The target is a DUF2188 domain-containing protein from Mycobacteriaceae, or possibly a single domain of it: MTTKWDVVVIEPTDPGITKPSDEELQATTIDGADEADARQIYADRLRATENRPHTAVQLRCEGRIIEHWPPR

The starting binder is an antibody Fv: VH: QVQLQESGPGLVKPSETLSLTCTVSGGSISNRYWSWIRQPPGKGLEWIGYIESGGSSNYNPSLKSRVTISVDTSKKQFSLKLSSVTAADTAVYYCARLKILWWGLAVGIWGQGTMVTVSS VL: QSALTQPASVSGSPGQSITISCTGTSSDIGGDYPVSWYQQHPGKAPKFMIYDDSDRPSGVSNRFSGSKSGNTASLTISGLQAEDEADYYCSSYTNSNRLAFGGGTKLTVL

Backbone model:
């Protein structure tokens, strides 16, 4: 039985949306093989989403959010 | 525009399993969070749980031992099973799509609701 | 029993402003997790009125406003109208990645 690690990318469904009242964010989950793999995926996705409005990346362990970028 | 419609038996016998389906039309089922909420007659709203499109779920702790939420992406449906029901489970059951926020979730789109009565 | 505390009822006269409170704990509202509000007329599904503490979905009147401070969120309805008579529920995201609802408040317009 192995601990589940994954990464969630939260991003607009339409890249042109800046914050409409019916904001269209979606969540894509990427499974990691283990903690180290998930942390690498997290770092890669941070670089891919850096400075994009209304975008967030989460590192999770067993569904619990370990890291959230941007920070609160 | 996204619409949600609950379906399933309106009458369930005590100790049996309540089973409901929500059909999603006019939108994508992928990359979303799907939820069930219930409301006993004359009472308030109670969140039951949600499921992510990838199959990961989160349940109200008071119901967790009896609840299963499932998603079928090919049919654009998600479902609720609530086992070992009693009269206390009599309620209007709503399916919903959650609005994804920067740091959280809200209930964004509601179905019209379906009444389920638990009676012998 | 609800995780968030709301008054059972509030009342106001047409044209006035009223405020409905919703009090939680450090696990939800007090942890600065996002709050939403729902309006429910008898026999109907709840309507999405406020999200992320103070944002309005498209089509919701600016007479409805939300705010949050400490453990307490508030819904304020200005220019009260007869059709505002309904039940109102708050909801909060939590530190366990769940949703909590308040017990509901019946608004009566006198």
């Amino acid at each position: 039985m192995t601990t589940k690690w994954d990464v969630v990318v939260i991003e607009p469904t339409d890249p042109g949306i800046t914050k409409p009242s019916d904001e269209e964010l979606q969540a894509t989950t990427i499974d990691g093989a283990d903690e180290a793999d998930a942390r690498q995926i997290y770092a890669d996705r941070l670089r891919a989403t850096e400075n994009r409005p209304h975008t967030a990346v989460q590192l999770r362990c067993e569904g619990r959010i370990i890291e959230h970028w941007p920070p609160r | 525009q996204v619409q949600l419609q609950e379906s399933g038996p309106g009458l369930v016998k005590p100790s049996e399993t309540l089973s409901l389906t929500c059909t999603v039309s006019g939108g994508s089922i992928s990359n979303r969070y799907w939820s069930w909420i219930r409301q006993p007659p004359g009472k308030g709203l109670e969140w039951i749980g949600y499921i992510e499109s990838g199959g990961s779920s989160n349940y109200n702790p008071s119901l967790k031992s009896r609840v299963t939420i499932s998603v079928d992406t090919s049919k654009k449906q998600f479902s609720l099973k609530l086992s070992s029901v009693t009269a206390a489970d009599t309620a209007v059951y709503y399916c919903a799509r959650l609005k994804i926020l920067w740091w959280g979730l809200a209930v964004g789109i509601w179905g019209q609701g379906t009444m389920v009565t638990v009676s012998s | 029993q609800s995780a968030l505390t709301q008054p059972a009822s509030v009342s106001g006269s047409p044209g006035q402003s009223i405020t409905i409170s919703c009090t939680g704990t450090s696990s939800d509202i007090g942890g600065d997790y996002p709050v939403s509000w729902y309006q429910q007329h008898p026999g109907k599904a709840p309507k999405f009125m406020i999200y992320d503490d103070s944002d309005r979905p498209s089509g919701v009147s600016n007479r409805f406003s939300g705010s949050k401070s400490g453990n307490t969120a508030s819904l304020t309805i200005s220019g009260l109208q007869a059709e505002d008579e309904a039940d109102y529920y708050c909801s909060s995201y939590t530190n366990s990645n769940r949703l909590a609802f308040g017990g509901g408040t019946k608004l009566t317009v006198l």

The site spans the target's strand around L25, Q26 and A27, strand residues I10, R60, I65 and H68, and the loop that ends at R72. CDR-H1 lies against L25 to A27, VH E52 forms a salt bridge with R60, and CDR-H3 reaches from E23 across to R72. VL N97 rests on I65.

Binder residues carry the prefix VH or VL and are numbered sequentially along each chain, while residues without a prefix belong to the target. All structures and binding effects described here are computed, not measured. Each trial is compared with its parent, the best design up to that point.

The first trial is VH I100G, at a CDR-H3 isoleucine that packs against I10, L25, Q26 and A27. Placed in the parent, the mutation is predicted to shift binding very unfavorably. No reliable pose emerges for the variant. Glycine removes the nonpolar side chain and makes the loop more flexible, and either effect could undermine this part of the interface.

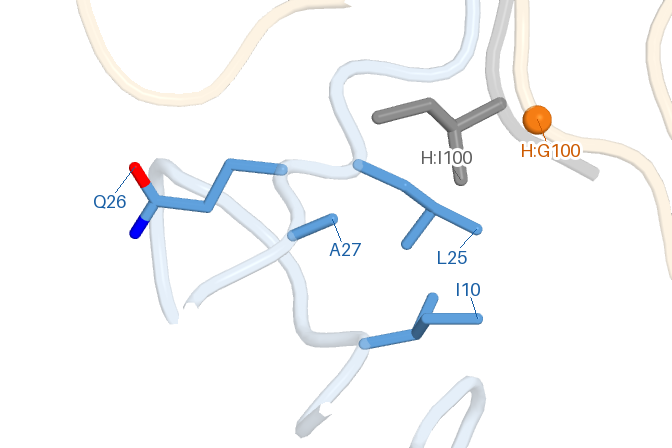
VH I100G, laid onto the parent's pose beside I10, L25, Q26 and A27, with the old side chain in gray, the new residue in orange and target residues in blue. Dashes in these pictures mark polar contacts in a single prediction; the discussion ignores those that don't recur across predictions.

VH W102S replaces a tryptophan that lies against H68 and P70 and hydrogen-bonds to H68 through its backbone. If the binder takes on this mutation, its engagement with the target will likely be preserved. The serine only grazes H68, but the pose shifts, and VL N97 gains packing and a hydrogen bond to the backbone of G63. The indole appears dispensable, perhaps because the new contacts compensate.

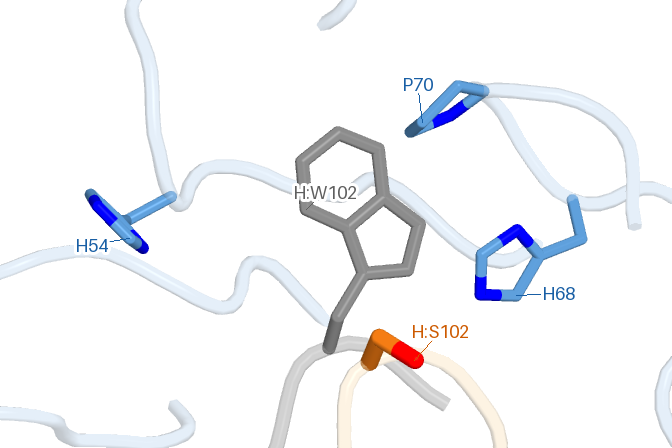
VH W102S with H54, H68 and P70.

VL P57Y changes a CDR-L2 proline that has no lasting contact with the target. In this variant, predicted recognition is intact. The tyrosine reaches D22 and packs against it, but an aromatic ring probably gains little from a charged residue at the rim of the site.

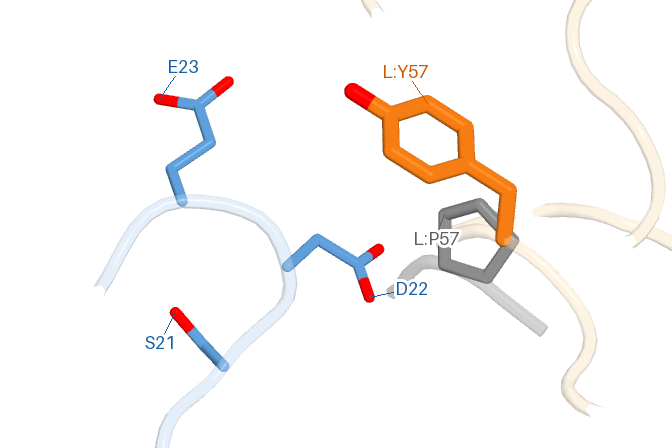
VL P57Y with S21, D22 and E23.

VH Y33R exchanges the CDR-H1 tyrosine that rests on A27. Modelling suggests much poorer binding, and the variant cannot be placed on the target with confidence. A flat ring suits the small nonpolar surface of alanine, whereas arginine is flexible and would bring a positive charge near R60. Lost packing and repulsion may both contribute.

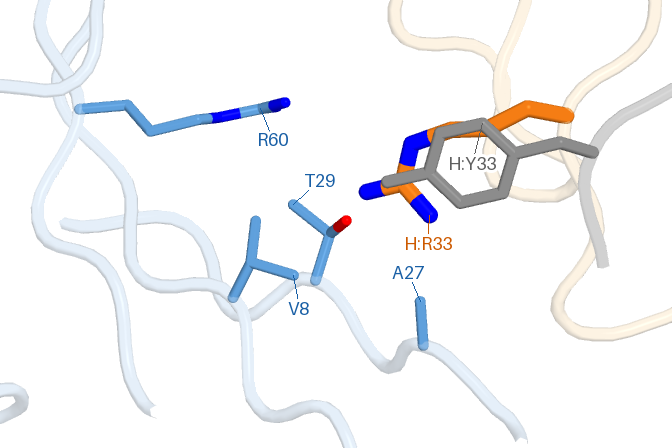
VH Y33R with V8, A27, T29 and R60.

VL R56Y alters a CDR-L2 arginine that just brushes S21. Judged against the parent, it confers greatly diminished predicted binding. The tyrosine makes no steady contact with the target. Elsewhere VH I100 loses its packing on A27, while VH W102 gains H54, VH W103 gains P71, and VL N97 hydrogen-bonds to the backbone of G63. These changes do not readily explain so large a penalty.

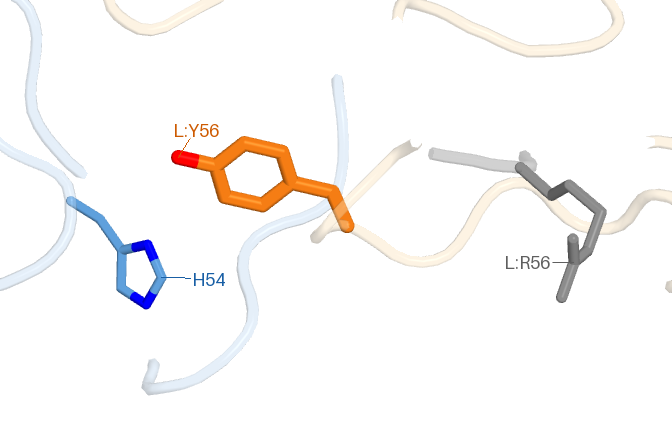
VL R56Y near H54, with the old binder laid onto the new pose.

VH W103Y concerns a tryptophan that packs against I65, H68 and R72 and hydrogen-bonds to H68. Introduced into the parent, it shifts computed binding favorably. The tyrosine packs against the same residues, though without the hydrogen bond. That bond is evidently not essential, and the smaller ring may fit this surface more easily. This variant becomes the parent.

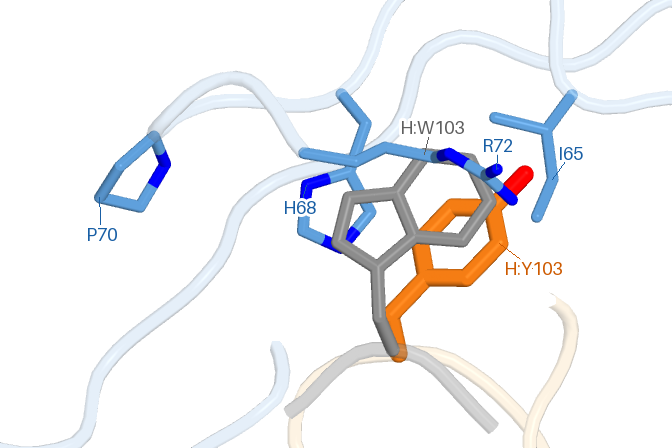
VH W103Y with I65, H68, P70 and R72.

VH N31K replaces a CDR-H1 asparagine that hydrogen-bonds to Q26, packs on Q26 and A27, and pairs its backbone with that of A27. With this mutation, engagement with the target will likely be enhanced. The lysine keeps the backbone pairing and the packing on Q26 but gives up the other contacts. It forms no new ones, so the source of the gain is unclear. The mutation is carried forward.

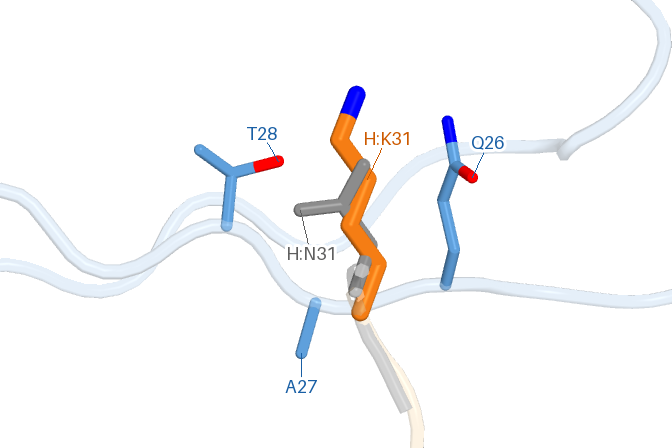
VH N31K with Q26, A27 and T28.

VH R32E reverses the charge of the neighboring arginine, which hydrogen-bonds to the backbone of L25. In this variant, predicted recognition is poorer. The glutamate holds no contact with the target, and although VH K31 now packs on A27, the salt bridge between VH R97 and E24 disappears. A carboxylate cannot donate a hydrogen bond as arginine does, and it is probably unwelcome near the acidic E24.

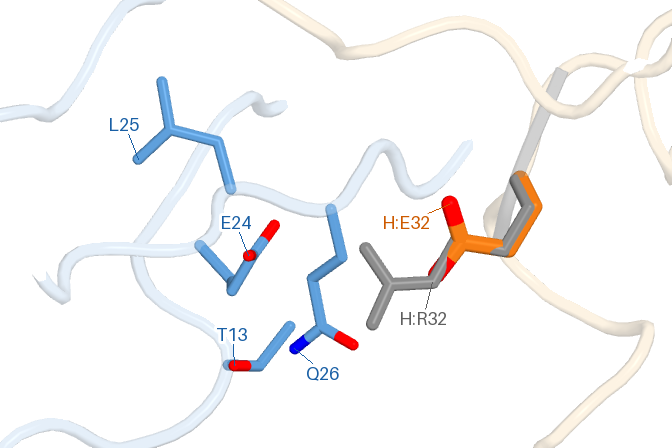
VH R32E with T13, E24, L25 and Q26.

VH Y103N shortens the tyrosine that, in the current parent, lies against H68 and R72. The calculation points to far poorer binding. Asparagine makes only glancing contact with H68 and none with R72. A small polar amide probably offers too little surface to cover this end of the site.

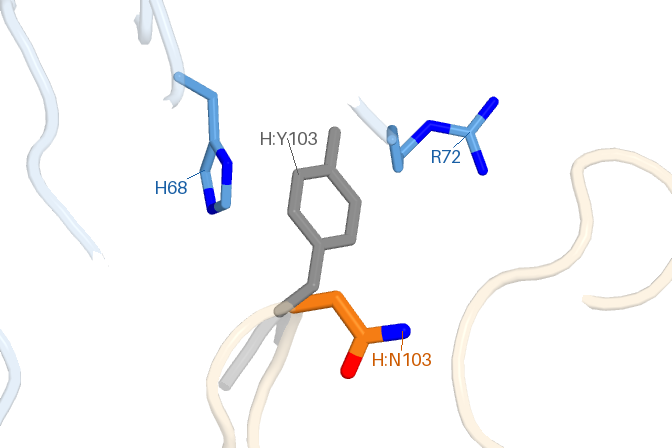
VH Y103N with H68 and R72.

VH W102I revisits the tryptophan that now packs on H54, H68 and P70 and retains its backbone hydrogen bond to H68. Compared with the parent, the mutation confers improved predicted binding. Isoleucine keeps that bond but packs against L25, H54, T55 and A56, while VH Y103 gains a hydrogen bond to the backbone of P71. A compact, branched side chain seems to reach a patch that neither tryptophan nor serine fills. This variant is the new parent.

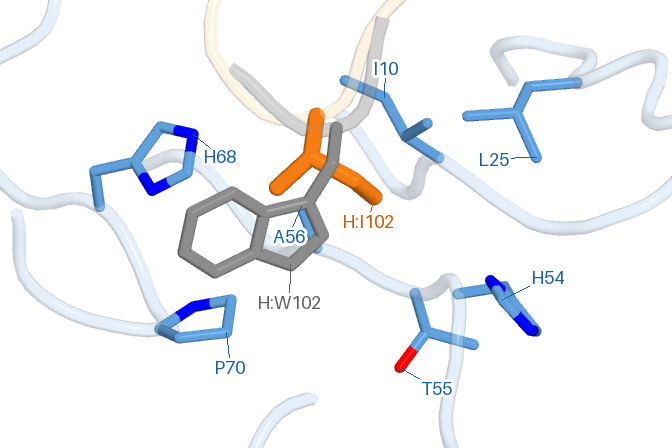
VH W102I with I10, L25, H54, T55, A56, H68 and P70.

VL N97D puts a charge on the CDR-L3 asparagine that packs against I65. In the parent, it is expected to leave binding where it is. Aspartate maintains the packing and adds a hydrogen bond to the backbone of I65. The new bond may do no more than repay the cost of stripping water from the carboxylate.

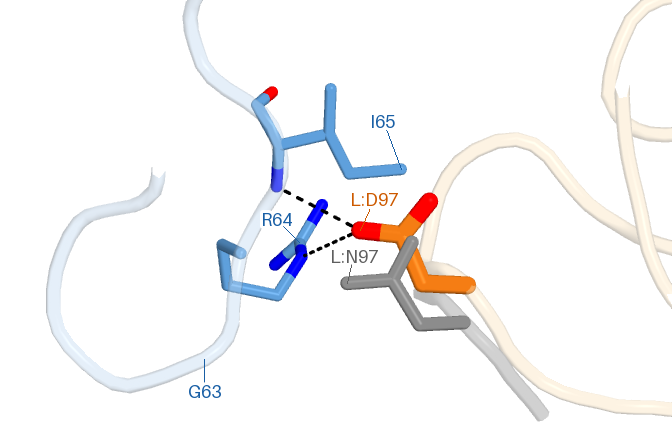
VL N97D with G63, R64 and I65.

VH I100W enlarges the isoleucine seated on I10, L25, Q26 and A27. If the binder adopts it, engagement will likely be severely impaired. Tryptophan touches the same residues, but its surroundings rearrange. VH I102 leaves L25, VH R97 switches its salt bridge from E24 to E23, and VH K99 packs on D22 while ceding its hydrogen bond with the E23 backbone to VH R32. Together with the glycine result, this suggests a space that must be filled but has little room to spare.

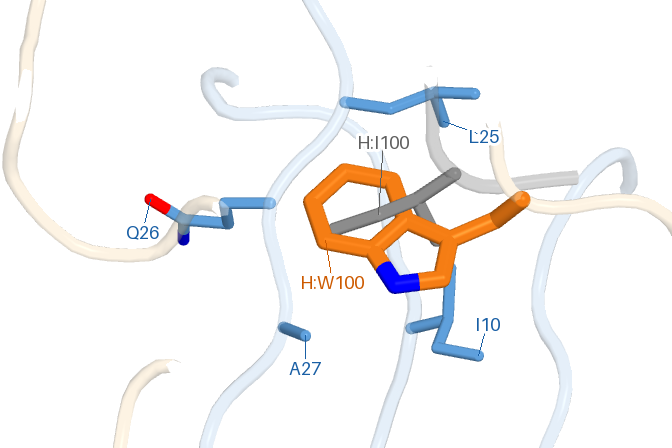
VH I100W with I10, L25, Q26 and A27.

VH K31N restores the original asparagine in place of the lysine, which packs on Q26 and pairs with the backbone of A27. In this variant, computed recognition is unchanged. Asparagine keeps both interactions and also packs on A27. The earlier advantage of lysine therefore does not reappear in this background, and the backbone pairing common to both residues may matter more than either side chain. The parent keeps VH K31.

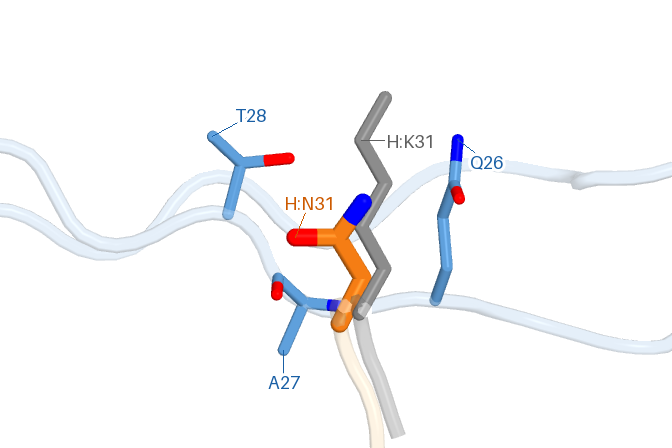
VH K31N with Q26, A27 and T28.

VH Y103H swaps the ring that packs on H68 and R72 and now hydrogen-bonds to the backbone of P70 and P71. Modelling indicates essentially unchanged binding. Histidine packs against H68, P70, P71 and R72, hydrogen-bonds to H68, and bonds to R72 through its backbone. VH I102 gains P70, but hydrogen bonds from VH S56 to K4 and from the VL G31 backbone to R72 are lost. The gains and losses appear to balance.

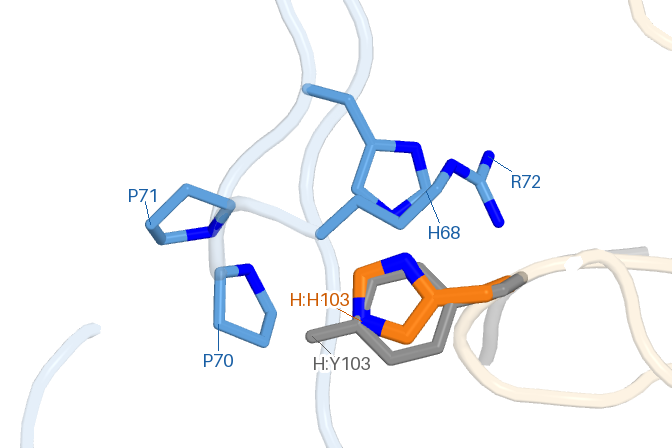
VH Y103H with H68, P70, P71 and R72.

VL N97K puts a long, basic side chain in place of the asparagine on I65. Judged against the parent, it confers no change in predicted binding. The lysine has no stable contact, but VL N95 takes over the packing on I65 and hydrogen-bonds to its backbone, and VL R98 bonds to the backbone of G63. CDR-L3 seems able to meet this edge of the site in several equivalent ways.

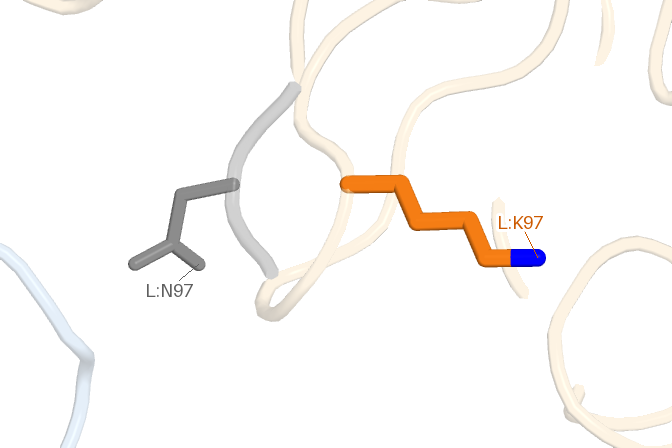
VL N97K, with the old binder laid onto the new pose and no target residue near enough to be drawn.

VH Y103L removes the ring that covers H68 and R72, along with the hydrogen bonds to P70 and P71. Placed in the parent, it leaves computed binding about where it is. Leucine packs on R72 and hydrogen-bonds to it through the backbone. VH I102 gains P70, and VL G31 loses its bond to R72. Aromaticity thus seems optional, provided the side chain still packs on R72 as tryptophan, tyrosine and histidine do. Asparagine does not, although it is tested only in an earlier parent.

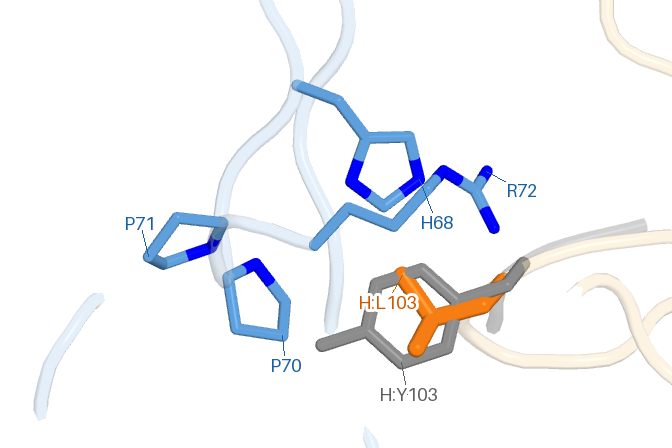
VH Y103L with H68, P70, P71 and R72.

VL D32S changes a CDR-L1 aspartate whose backbone hydrogen-bonds to R72. With serine here, engagement will likely be preserved. The new residue keeps no persistent contact with the target, which suggests that neither this bond nor the negative charge contributes much.

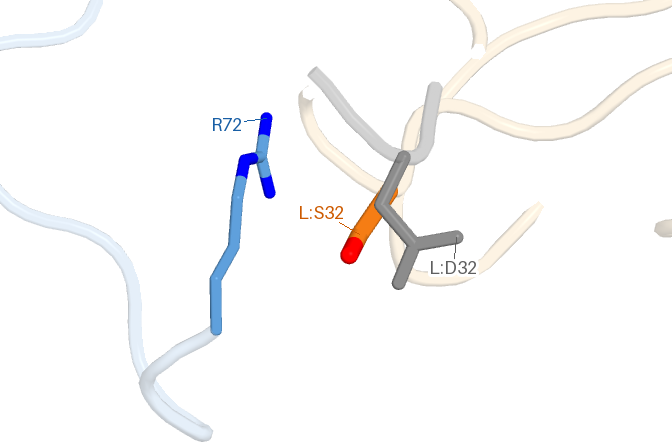
VL D32S with R72.

VL Y33G strips away the adjacent tyrosine, which packs against R72. In this variant, predicted recognition is maintained. Glycine makes no contact, VL G31 loses its bond to R72, and VL N97 leaves I65, while VL D32 now packs on R72. As the target's terminal residue, R72 may be mobile enough to settle against whichever neighbor is available.

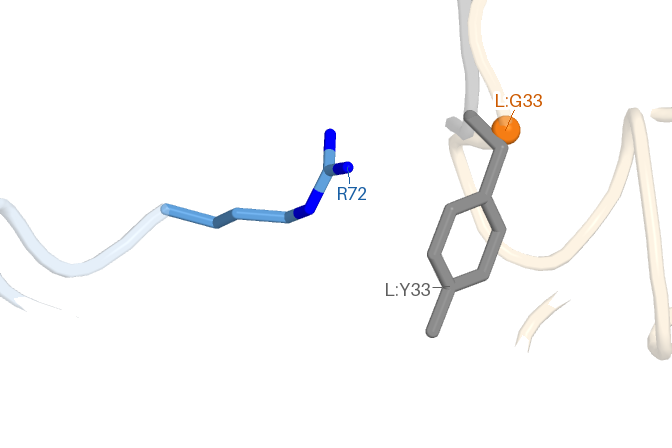
VL Y33G with R72.

The best design overall carries VH N31K/W102I/W103Y and is predicted to bind far better than the starting Fv, with a confidently modelled interface: VH: QVQLQESGPGLVKPSETLSLTCTVSGGSISKRYWSWIRQPPGKGLEWIGYIESGGSSNYNPSLKSRVTISVDTSKKQFSLKLSSVTAADTAVYYCARLKILIYGLAVGIWGQGTMVTVSS VL: QSALTQPASVSGSPGQSITISCTGTSSDIGGDYPVSWYQQHPGKAPKFMIYDDSDRPSGVSNRFSGSKSGNTASLTISGLQAEDEADYYCSSYTNSNRLAFGGGTKLTVL

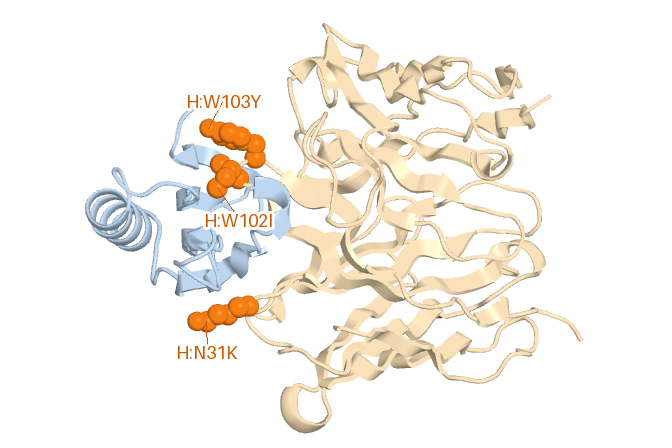
The final complex, with the target in pale blue, the binder in pale orange and the side chains that differ from the start as orange spheres.

The predictions favor an interface carried mainly by VH, with well-fitted nonpolar side chains in CDR-H3. VH 100 does best as isoleucine against I10 and L25 to A27, VH 102 as isoleucine against L25, H54, T55 and A56, and VH 103 as a medium-sized residue that covers R72, whether tyrosine, histidine or leucine. In CDR-H1, they favor tyrosine at VH 33 over A27 and arginine at VH 32, while VH 31 pairs with the A27 backbone as either lysine or asparagine. Salt bridges from VH R97 and VH K99 to E24, and from VH E52 to R60, complete the modelled site, though no trial mutates these residues.

VL 32, 33, 57 and 97 tolerate the substitutions tried without any predicted gain, whereas VL R56 is best kept despite its minimal contact. The changes that the predictions disfavor are emptying or overfilling VH 100, a small amide at VH 103, arginine at VH 33, tyrosine at VL 56, and a negative charge at VH 32 beside the target's acidic edge.